# Editing a minibinder against peptidase inhibitor family I36

The target was a peptidase inhibitor family I36 protein from Actinomycetes.

Target sequence: MRSLTKAATMLLGAAATLAVLPVSPASADNGNNQPGCSRGEICFWWDTGTRFQKQFWYTGNHGGNNFMDGTSVSRLPVQDNARDVTNRDTDCQVRVGNLGNGLWTWVYIPNDGKRYFLSLVNNRNDRHERVGAPGCV

Starting binder: DEKEVVVEFAFERDGNEGPNPRSFLKVLRMMRKAMRTMAGRSPPERREYQRLFRRVEREFMREMRRARRRD

Modelled complex:
Amino acid sequence: MRSLTKAATMLLGAAATLAVLPVSPASADNGNNQPGCSRGEICFWWDTGTRFQKQFWYTGNHGGNNFMDGTSVSRLPVQDNARDVTNRDTDCQVRVGNLGNGLWTWVYIPNDGKRYFLSLVNNRNDRHERVGAPGCV
Amino acid sequence: DEKEVVVEFAFERDGNEGPNPRSFLKVLRMMRKAMRTMAGRSPPERREYQRLFRRVEREFMREMRRARRRD
């Protein structure tokens, strides 16, 4: 059950009018775009450093996303351009996939918060999926 | 896209350097276990997994060399 941060929106019923703007359930990540890889986030890294990263909260396609450079959006696309991933999800493994000629290739990443080289899908990443438990979406 | 190949192995990094060699040993153990469970599989399926395992090894070695150069 991964609802810890998102369940707080139910407790803010009276303040919901003010919280609606900063908390969006439609966001591809937790919506904060802050540097670092926080608990609950799935973080992709452009290179071996920590400068260029993109955080996701849910399963998602990588097309249309750029790496962040601090709080700014960089010119570096995430799709086909990530070397590493860190899975800090509390409940779910993540699989990172490449689709080529009708064939999906998946690399599975445990949710242990460690940084992993994407191996066969490094710089060929198209999508990631949260997996391994019923509520992984 | 009903067709998929599952490669269950990624390599843990040790800081900002190359992939962790201990992670490679874990991958070797997992590949050995996977091959054992495939003993009842057809020869083409076994050969495909063997080819994938060799590719995983090549990607690991390539990344180790890249990180060691300190580009």
């Amino acid at each position: 059950m991964r609802s810890l941060t998102k369940a707080a929106t139910m407790l803010l019923g009276a303040a919901a009018t003010l919280a609606v703007l900063p908390v969006s359930p439609a966001s591809a990540d937790n919506g904060n775009n802050q540097p670092g890889c926080s608990r609950g986030e799935i973080c992709f890294w452009w290179d071996t450093g920590t400068r260029f990263q993109k955080q996701f909260w849910y399963t998602g396609n990588h097309g249309g996303n750029n790496f962040m450079d601090g709080t700014s959006v960089s010119r570096l696309p995430v799709q086909d351009n990530a070397r590493d991933v860190t899975n800090r999800d509390t409940d779910c493994q993540v699989r990172v996939g490449n689709l080529g000629n009708g064939l999906w290739t998946w690399v599975y990443i445990p949710n242990d918060g460690k940084r992993y080289f994407l191996s066969l899908v490094n710089n060929r990443n198209d999508r990631h999926e949260r997996v391994g438990a019923p509520g992984c979406v | 896209d009903e067709k998929e190949v599952v490669v269950e192995f990624a390599f843990e990094r040790d800081g900002n350097e190359g992939p962790n060699p201990r992670s490679f040993l874990k991958v070797l153990r997992m590949m050995r276990k996977a091959m054992r469970t495939m003993a009842g599989r057809s020869p083409p399926e076994r050969r495909e997994y063997q080819r994938l395992f060799r590719r995983v090894e090549r990607e690991f070695m390539r990344e180790m060399r890249r990180a060691r150069r300190r580009d």

All structures and binding outcomes here were computed, not measured.

## Round 1

The edit was binder asparagine 16 to tyrosine. The starting design had no reliable pose, so Asn16 had no assignable partners. In silico, affinity declined relative to the start. The variant also lacked a reliable pose, leaving no contacts to explain this, and was dropped.

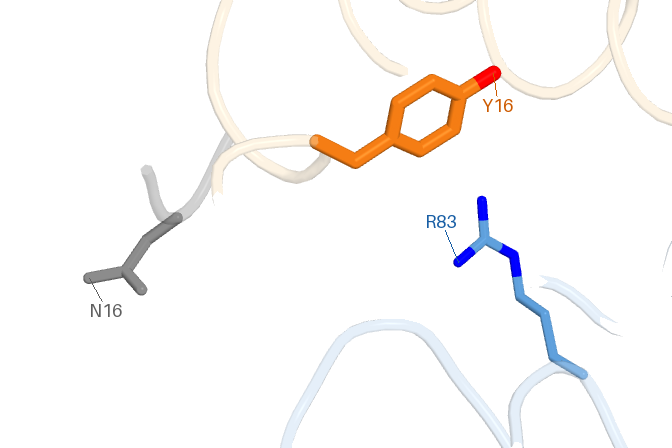
Asparagine 16 (gray, old) to tyrosine (orange, new), with target Arg83 (blue). Here and below, any dashes link polar atoms that lie close in one sampled model; the description keeps to bonds found in a majority of the models.

## Round 2

This round changed valine 5 to isoleucine, phenylalanine 11 to isoleucine, arginine 55 to glutamine and arginine 70 to alanine, none with assignable partners beforehand. Together, the edits greatly improved predicted binding and were kept.

Binder Ile5 now lay against target Leu103, and binder Gln55 against target Leu120. Binder Ile11 paired backbones with the target's Phe117 and touched its Ser119, while Ala70 found no steady partner. No single edit could be credited.

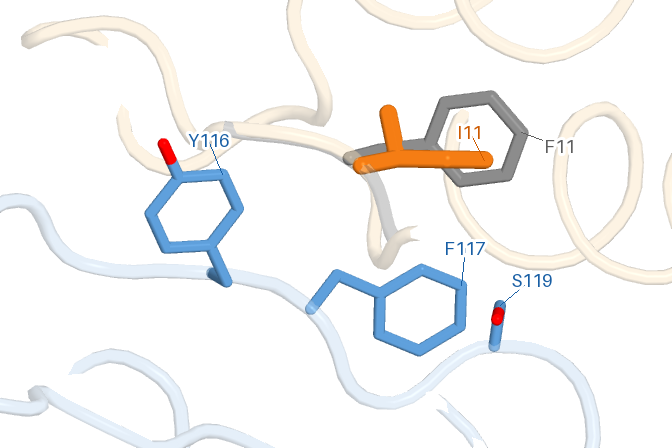
Phenylalanine 11 to isoleucine, with target Tyr116, Phe117 and Ser119.

## Round 3

The edits were valine 6 to asparagine, glutamate 8 to serine and arginine 62 to glutamate. Val6 had contacted target Thr105 and Trp106, while Glu8 had reached target Trp106 through Tyr108, Ser119 and Leu120. Arg62 had no steady partner. The variant was predicted to bind more tightly and was carried forward.

Asn6 hydrogen-bonded to target Arg95 and Tyr108, Ser8 retained backbone pairing with Tyr108, and Glu62 stayed free. Binder Val7 also gained packing against target Leu120. The strand may have settled into a better fit.

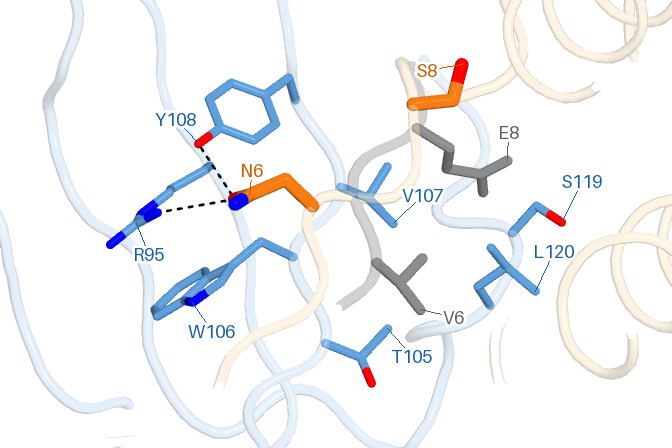
Valine 6 to asparagine and glutamate 8 to serine, with target Arg95, Trp106 and Tyr108.

## Round 4

Next came glutamate 2 to leucine and phenylalanine 60 to tyrosine. Glu2 had touched and hydrogen-bonded to target Trp104, while Phe60 had no lasting contact. The modelled hold tightened, and both edits stayed.

Leu2 rested against target Leu103, and Tyr60 grazed target Phe117. The nonpolar leucine pairing plausibly helped, as might a new hydrogen bond from binder Glu4 to target Trp106.

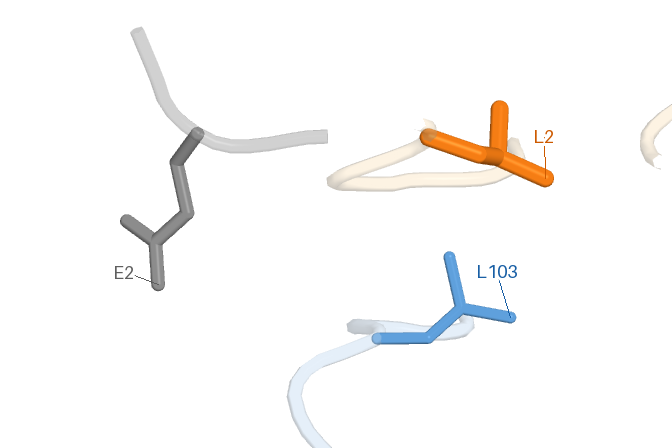
Glutamate 2 to leucine, with target Leu103.

## Round 5

The edit was arginine 66 to glutamine. Arg66 had formed a salt bridge with target Asp47 and lain against the like-charged target Arg83. Computed affinity fell below that of the best design so far, so arginine stayed.

Gln66 hydrogen-bonded to Arg83, but the pose shifted and binder Ile11 and Leu52 lost some packing. The salt bridge probably outweighed the nearby repulsion.

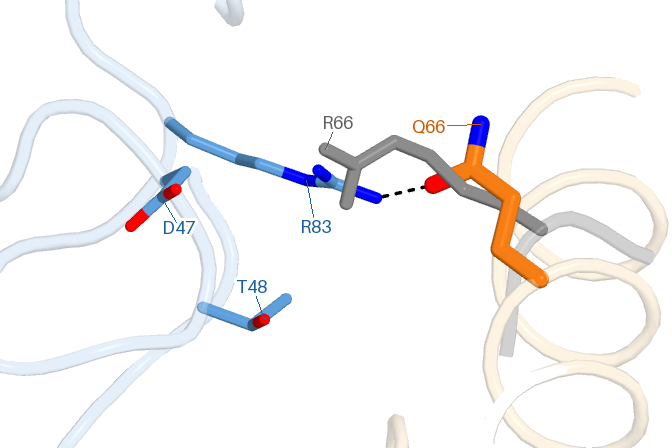
Arginine 66 to glutamine, with target Asp47 and Arg83.

## Round 6

This round changed asparagine 6 to proline, serine 8 to lysine, proline 19 to valine and glutamate 59 to alanine. Asn6 had bonded to target Arg95 and Tyr108, while Ser8 and Pro19 made only glancing contacts. Glu59 had contacted target Phe117, Ser119, Asn122 and Arg124. The edits severely impaired predicted binding and were discarded.

No reliable pose remained. Proline lacks a backbone amide hydrogen and may have disrupted the strand, though its effect was not isolated.

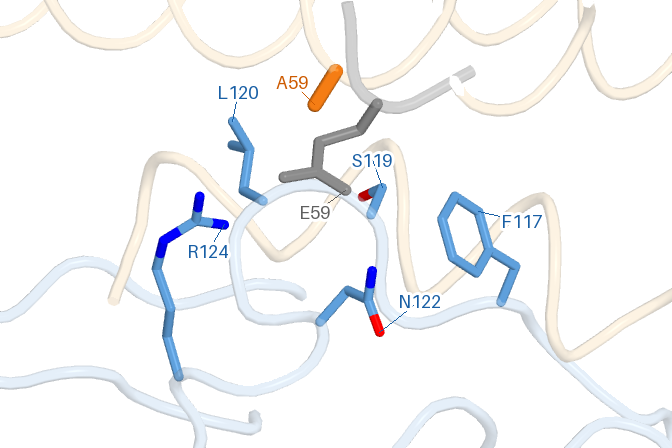
Glutamate 59 to alanine, with target Phe117, Ser119, Asn122 and Arg124.

## Round 7

The edit was glutamate 59 to aspartate. Glu59 had hydrogen-bonded to target Asn122 and formed a salt bridge with target Arg124. The variant was predicted to bind more tightly and became the best design so far.

Asp59 gave up both links, still touched target Phe117 and Ser119, and hydrogen-bonded to Ser119 and the backbone of target Leu120. The shorter side chain apparently placed its carboxylate better for this loop.

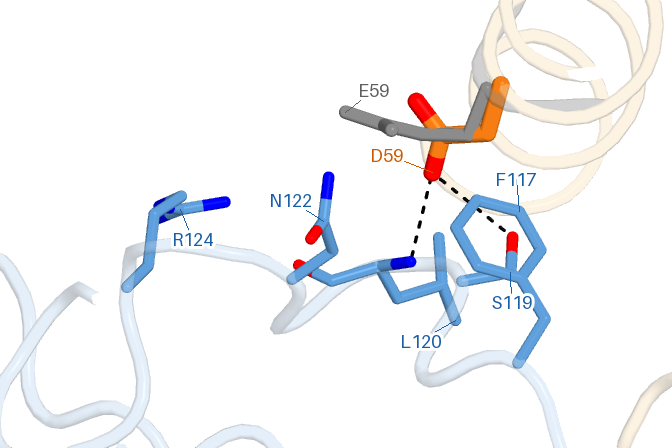
Glutamate 59 to aspartate, with target Ser119, Leu120 and Arg124.

## Round 8

Next came aspartate 59 to tyrosine. Asp59 had hydrogen-bonded to target Ser119 and Leu120. The modelled hold loosened sharply, so aspartate stayed.

Tyr59 pressed against target Phe117, Ser119 and Leu120 without those bonds, suggesting that bulk could not replace a well-placed polar group.

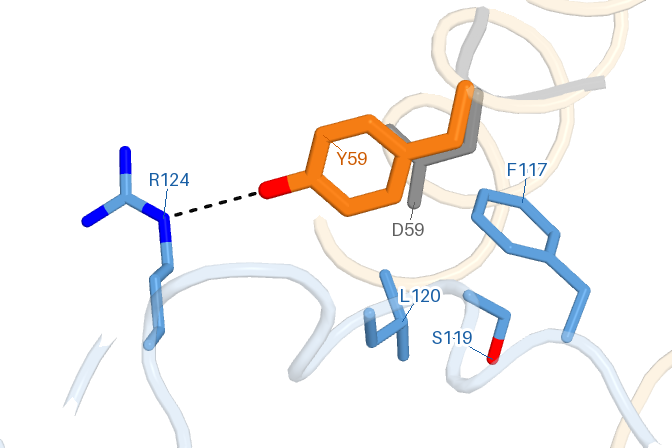
Aspartate 59 to tyrosine, with target Phe117, Ser119 and Leu120.

## Round 9

The edits were leucine 2 to asparagine, glutamate 4 to proline, valine 56 to alanine and aspartate 59 to arginine. On the target, Leu2 had touched Leu103; Glu4, Arg95, Trp104 and Trp106; and both Val56 and Asp59, Leu120. In silico, affinity declined steeply, and the set was dropped.

The variant had no dependable pose. Lost packing, a strand proline and a reversed charge could each have contributed.

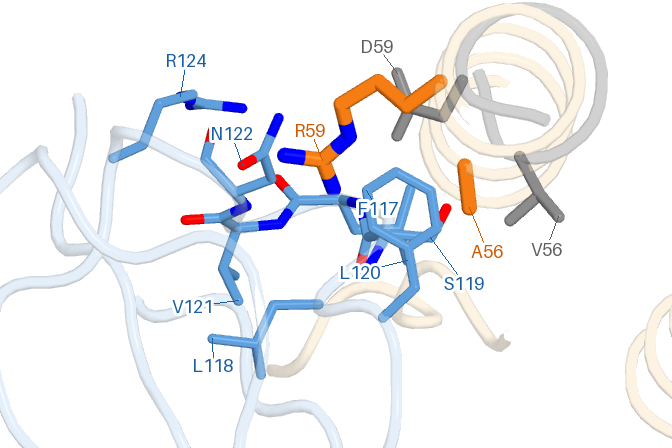
Aspartate 59 to arginine and valine 56 to alanine, with target Phe117, Ser119 and Leu120.

## Round 10

The edit was alanine 10 to leucine. Ala10 had sat against target Tyr116. The substitution greatly impaired predicted binding and was rejected.

Leu10 kept that contact and added target Ile109 and Pro110. The contacts alone did not explain the loss, though the larger side chain may have crowded the site.

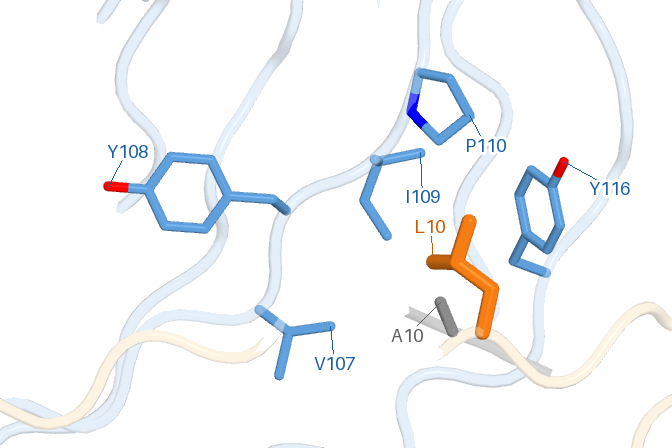
Alanine 10 to leucine, with target Ile109, Pro110 and Tyr116.

## Round 11

This round changed serine 8 to lysine, alanine 10 to proline and glutamate 12 to glycine. Ser8 had grazed target Tyr108, Ala10 and Glu12 had touched target Tyr116, and Glu12 had a salt bridge to target Lys114. The variant was predicted to bind far more loosely and was discarded.

Its placement became uncertain, perhaps because the loop lost a charge while proline and glycine altered its backbone preferences.

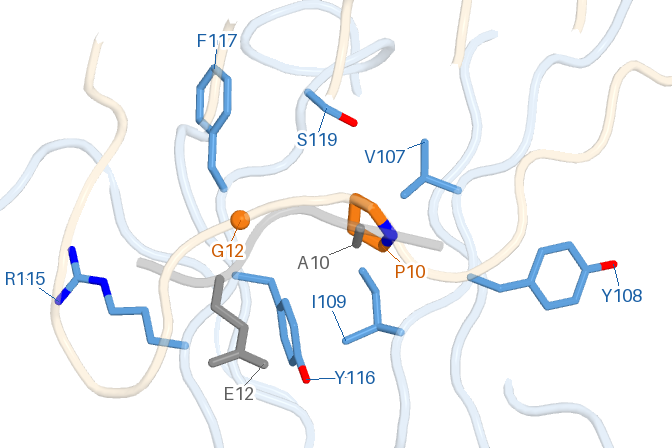
Alanine 10 to proline and glutamate 12 to glycine, with target Ile109 and Tyr116.

## Round 12

The edits were glutamate 4 to aspartate, arginine 13 to tyrosine, valine 56 to isoleucine and arginine 66 to alanine. Glu4, Arg13 and Arg66 had formed salt bridges with target Arg95, Asp84 and Asp47, respectively, and Val56 had touched target Leu120. The modelled hold loosened greatly, and none was kept.

No trustworthy pose emerged. Removing the partners of both target aspartates was one plausible cause.

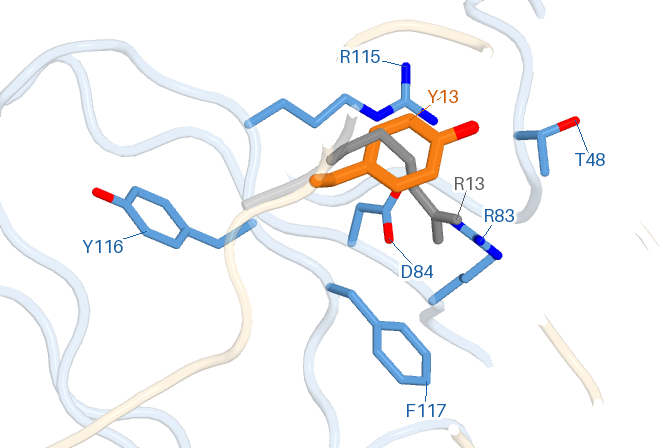
Arginine 13 to tyrosine, with target Asp84, Arg115 and Phe117.

## Round 13

Next came lysine 3 to tyrosine, glutamate 12 to methionine, arginine 13 to histidine and leucine 52 to glutamate. Lys3 had paired backbones with target Trp104, Glu12 and Arg13 had bridged to target Lys114 and Asp84, and Leu52 had touched target Thr105 and Leu120. Computed affinity fell steeply, and the set was dropped.

The binder could not be placed reliably, possibly reflecting lost salt bridges or a new charge beside Leu120.

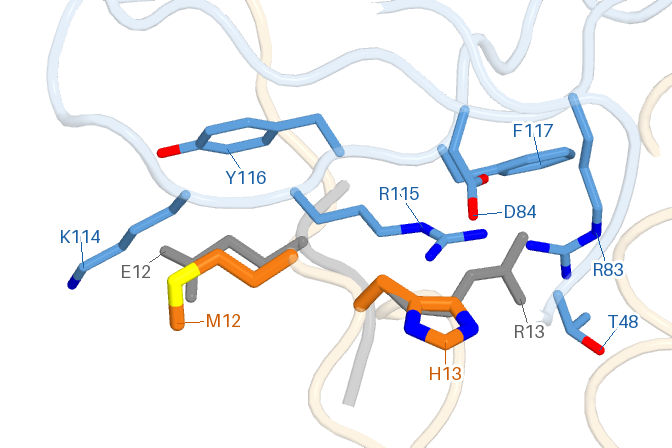
Arginine 13 to histidine and glutamate 12 to methionine, with target Asp84 and Lys114.

## Round 14

This round changed serine 8 to leucine, isoleucine 11 to leucine, asparagine 16 to aspartate and glutamate 63 to methionine. Ser8 and Asn16 had only brushed the target. Ile11 and Glu63 had contacted target Phe117, and Glu63 had a salt bridge to target Arg83. The edits severely impaired predicted binding and were rejected.

No dependable pose remained. Losing the salt bridge may have mattered, but the effects could not be separated.

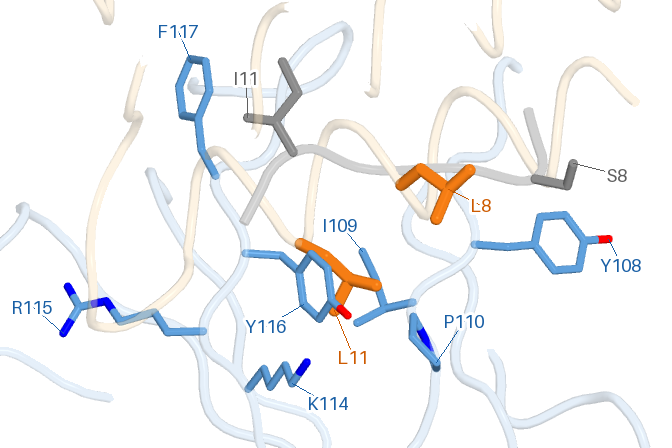
Isoleucine 11 to leucine and serine 8 to leucine, with target Tyr108 and Phe117.

## Round 15

The edit was isoleucine 11 to glutamate. Ile11 had paired backbones with target Phe117. The variant was predicted to bind much more loosely, so isoleucine stayed.

Glu11 kept the pairing, but the pose shifted and binder Leu2, Glu4 and Asn6 lost contacts. Isoleucine's branched, nonpolar side chain may have helped position the loop.

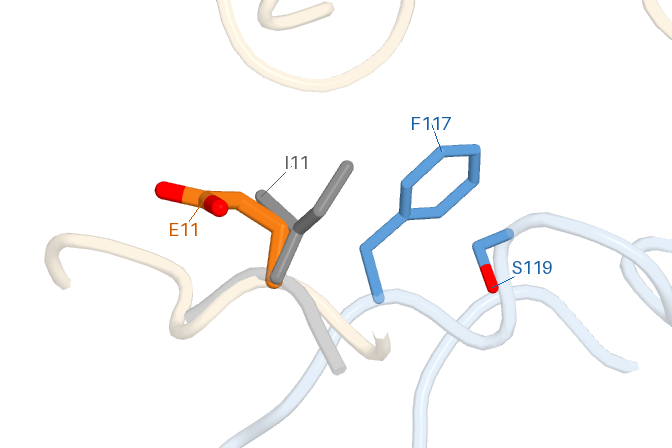
Isoleucine 11 to glutamate, with target Phe117 and Ser119.

## Round 16

The edits were glutamate 17 to tyrosine and valine 56 to threonine. Glu17 had grazed target Thr48, and Val56 had rested on target Leu120. The modelled hold loosened sharply, and neither was kept.

Tyr17 lay against target Arg115. Thr56 bonded to the backbone of target Ser119, while binder Asp59 lost its bond to that serine. Threonine may have disturbed this arrangement, though tyrosine could have contributed.

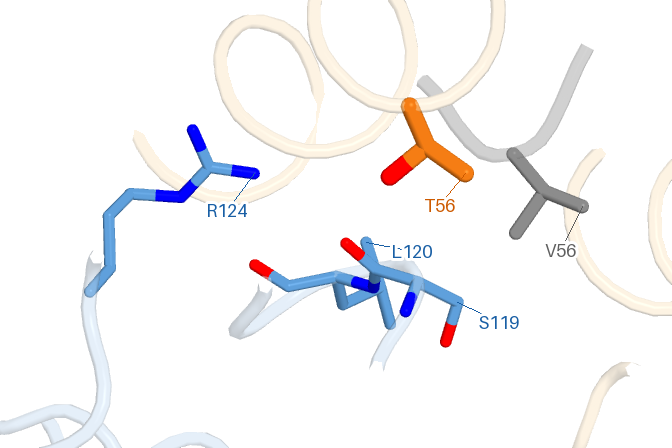
Valine 56 to threonine, with target Ser119 and Leu120.

## Round 17

Next came glutamate 4 to phenylalanine. Glu4 had bridged to target Arg95, touched target Trp104 and Trp106, and hydrogen-bonded to the latter. In silico, affinity declined, so glutamate stayed.

Phe4 only brushed target Leu103, and backbone pairing with the tryptophans passed from binder Lys3 and Ile5 to Asn6. Glutamate probably helped keep the strands aligned.

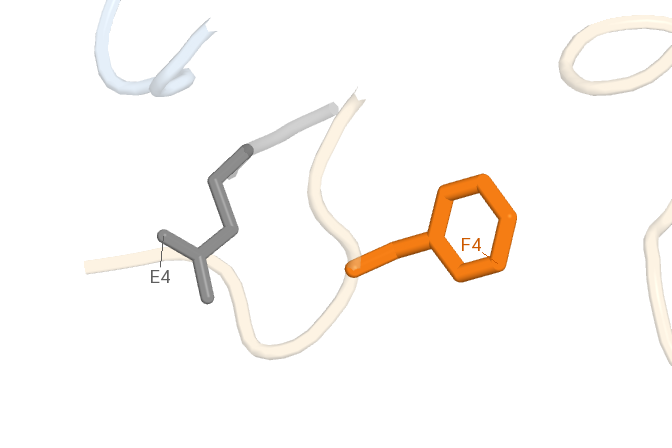
Glutamate 4 to phenylalanine, with no target residue close enough to draw.

## Round 18

This round changed asparagine 6 to leucine, isoleucine 11 to proline, alanine 39 to arginine and glutamate 48 to alanine. Asn6 had bonded to target Arg95 and Tyr108, and Ile11 to target Phe117. Glu48 had touched target Leu103, while Ala39 had no steady partner. The edits greatly impaired predicted binding and were discarded.

The pose became unreliable, perhaps because leucine and proline could not reproduce the old hydrogen bonds.

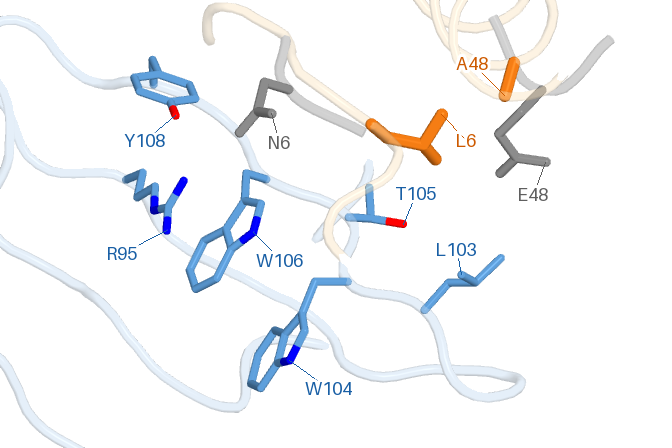
Asparagine 6 to leucine and glutamate 48 to alanine, with target Arg95, Leu103 and Tyr108.

## Round 19

The edits were serine 8 to lysine and alanine 10 to proline. Ser8 had grazed target Tyr108, and Ala10 had touched target Tyr116. The variant was predicted to bind far more loosely and was dropped.

Lys8 lay against Tyr108 and Pro10 added target Ile109, but binder Leu2 and Leu52 lost packing, suggesting a poorer overall fit. A pose survived here, unlike in round 11, hinting that binder Glu12 helped anchor the loop.

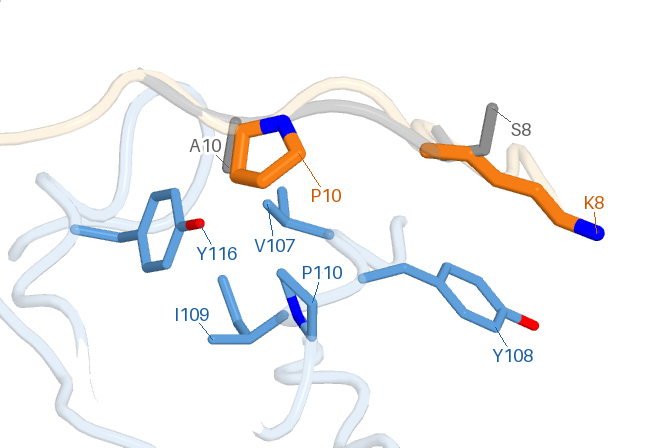
Alanine 10 to proline and serine 8 to lysine, with target Tyr108, Ile109 and Tyr116.

## What this target wants from a binder

The overall best design came from round 7 and also carried the edits of rounds 2, 3 and 4. Its predicted binding was far better than the start's.

Final binder: DLKEINVSFAIERDGNEGPNPRSFLKVLRMMRKAMRTMAGRSPPERREYQRLFRQVERDYMEEMRRARRAD

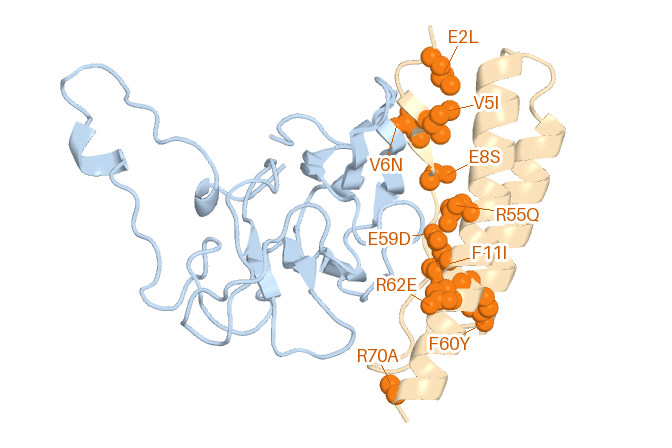
The final complex, with the target pale blue, the binder pale orange and side chains that differ from the start as orange spheres.

The predictions favored a binder strand whose Lys3, Ile5 and Val7 paired backbones with target Trp104, Trp106 and Tyr108. Alongside, nonpolar Leu2 met target Leu103, while acidic Glu4 and polar Asn6 engaged target Arg95.

In the binder's following loop, they favored small Ala10, nonpolar Ile11, and charged Glu12 and Arg13 opposite target Lys114 and Asp84. On the binder's helix, they favored nonpolar Leu52 and Val56 against target Leu120, short, acidic Asp59 at target Ser119, and Glu63 and Arg66 opposite target Arg83 and Asp47.

Single edits supported the choices at binder positions 4, 10, 11, 59 and 66, while the rest relied on contacts and grouped edits. The predictions argued against bulk at 10 or 59, an acid at 11, removing the charge at 4 or 66 and, less certainly, proline in the strand or adjoining loop.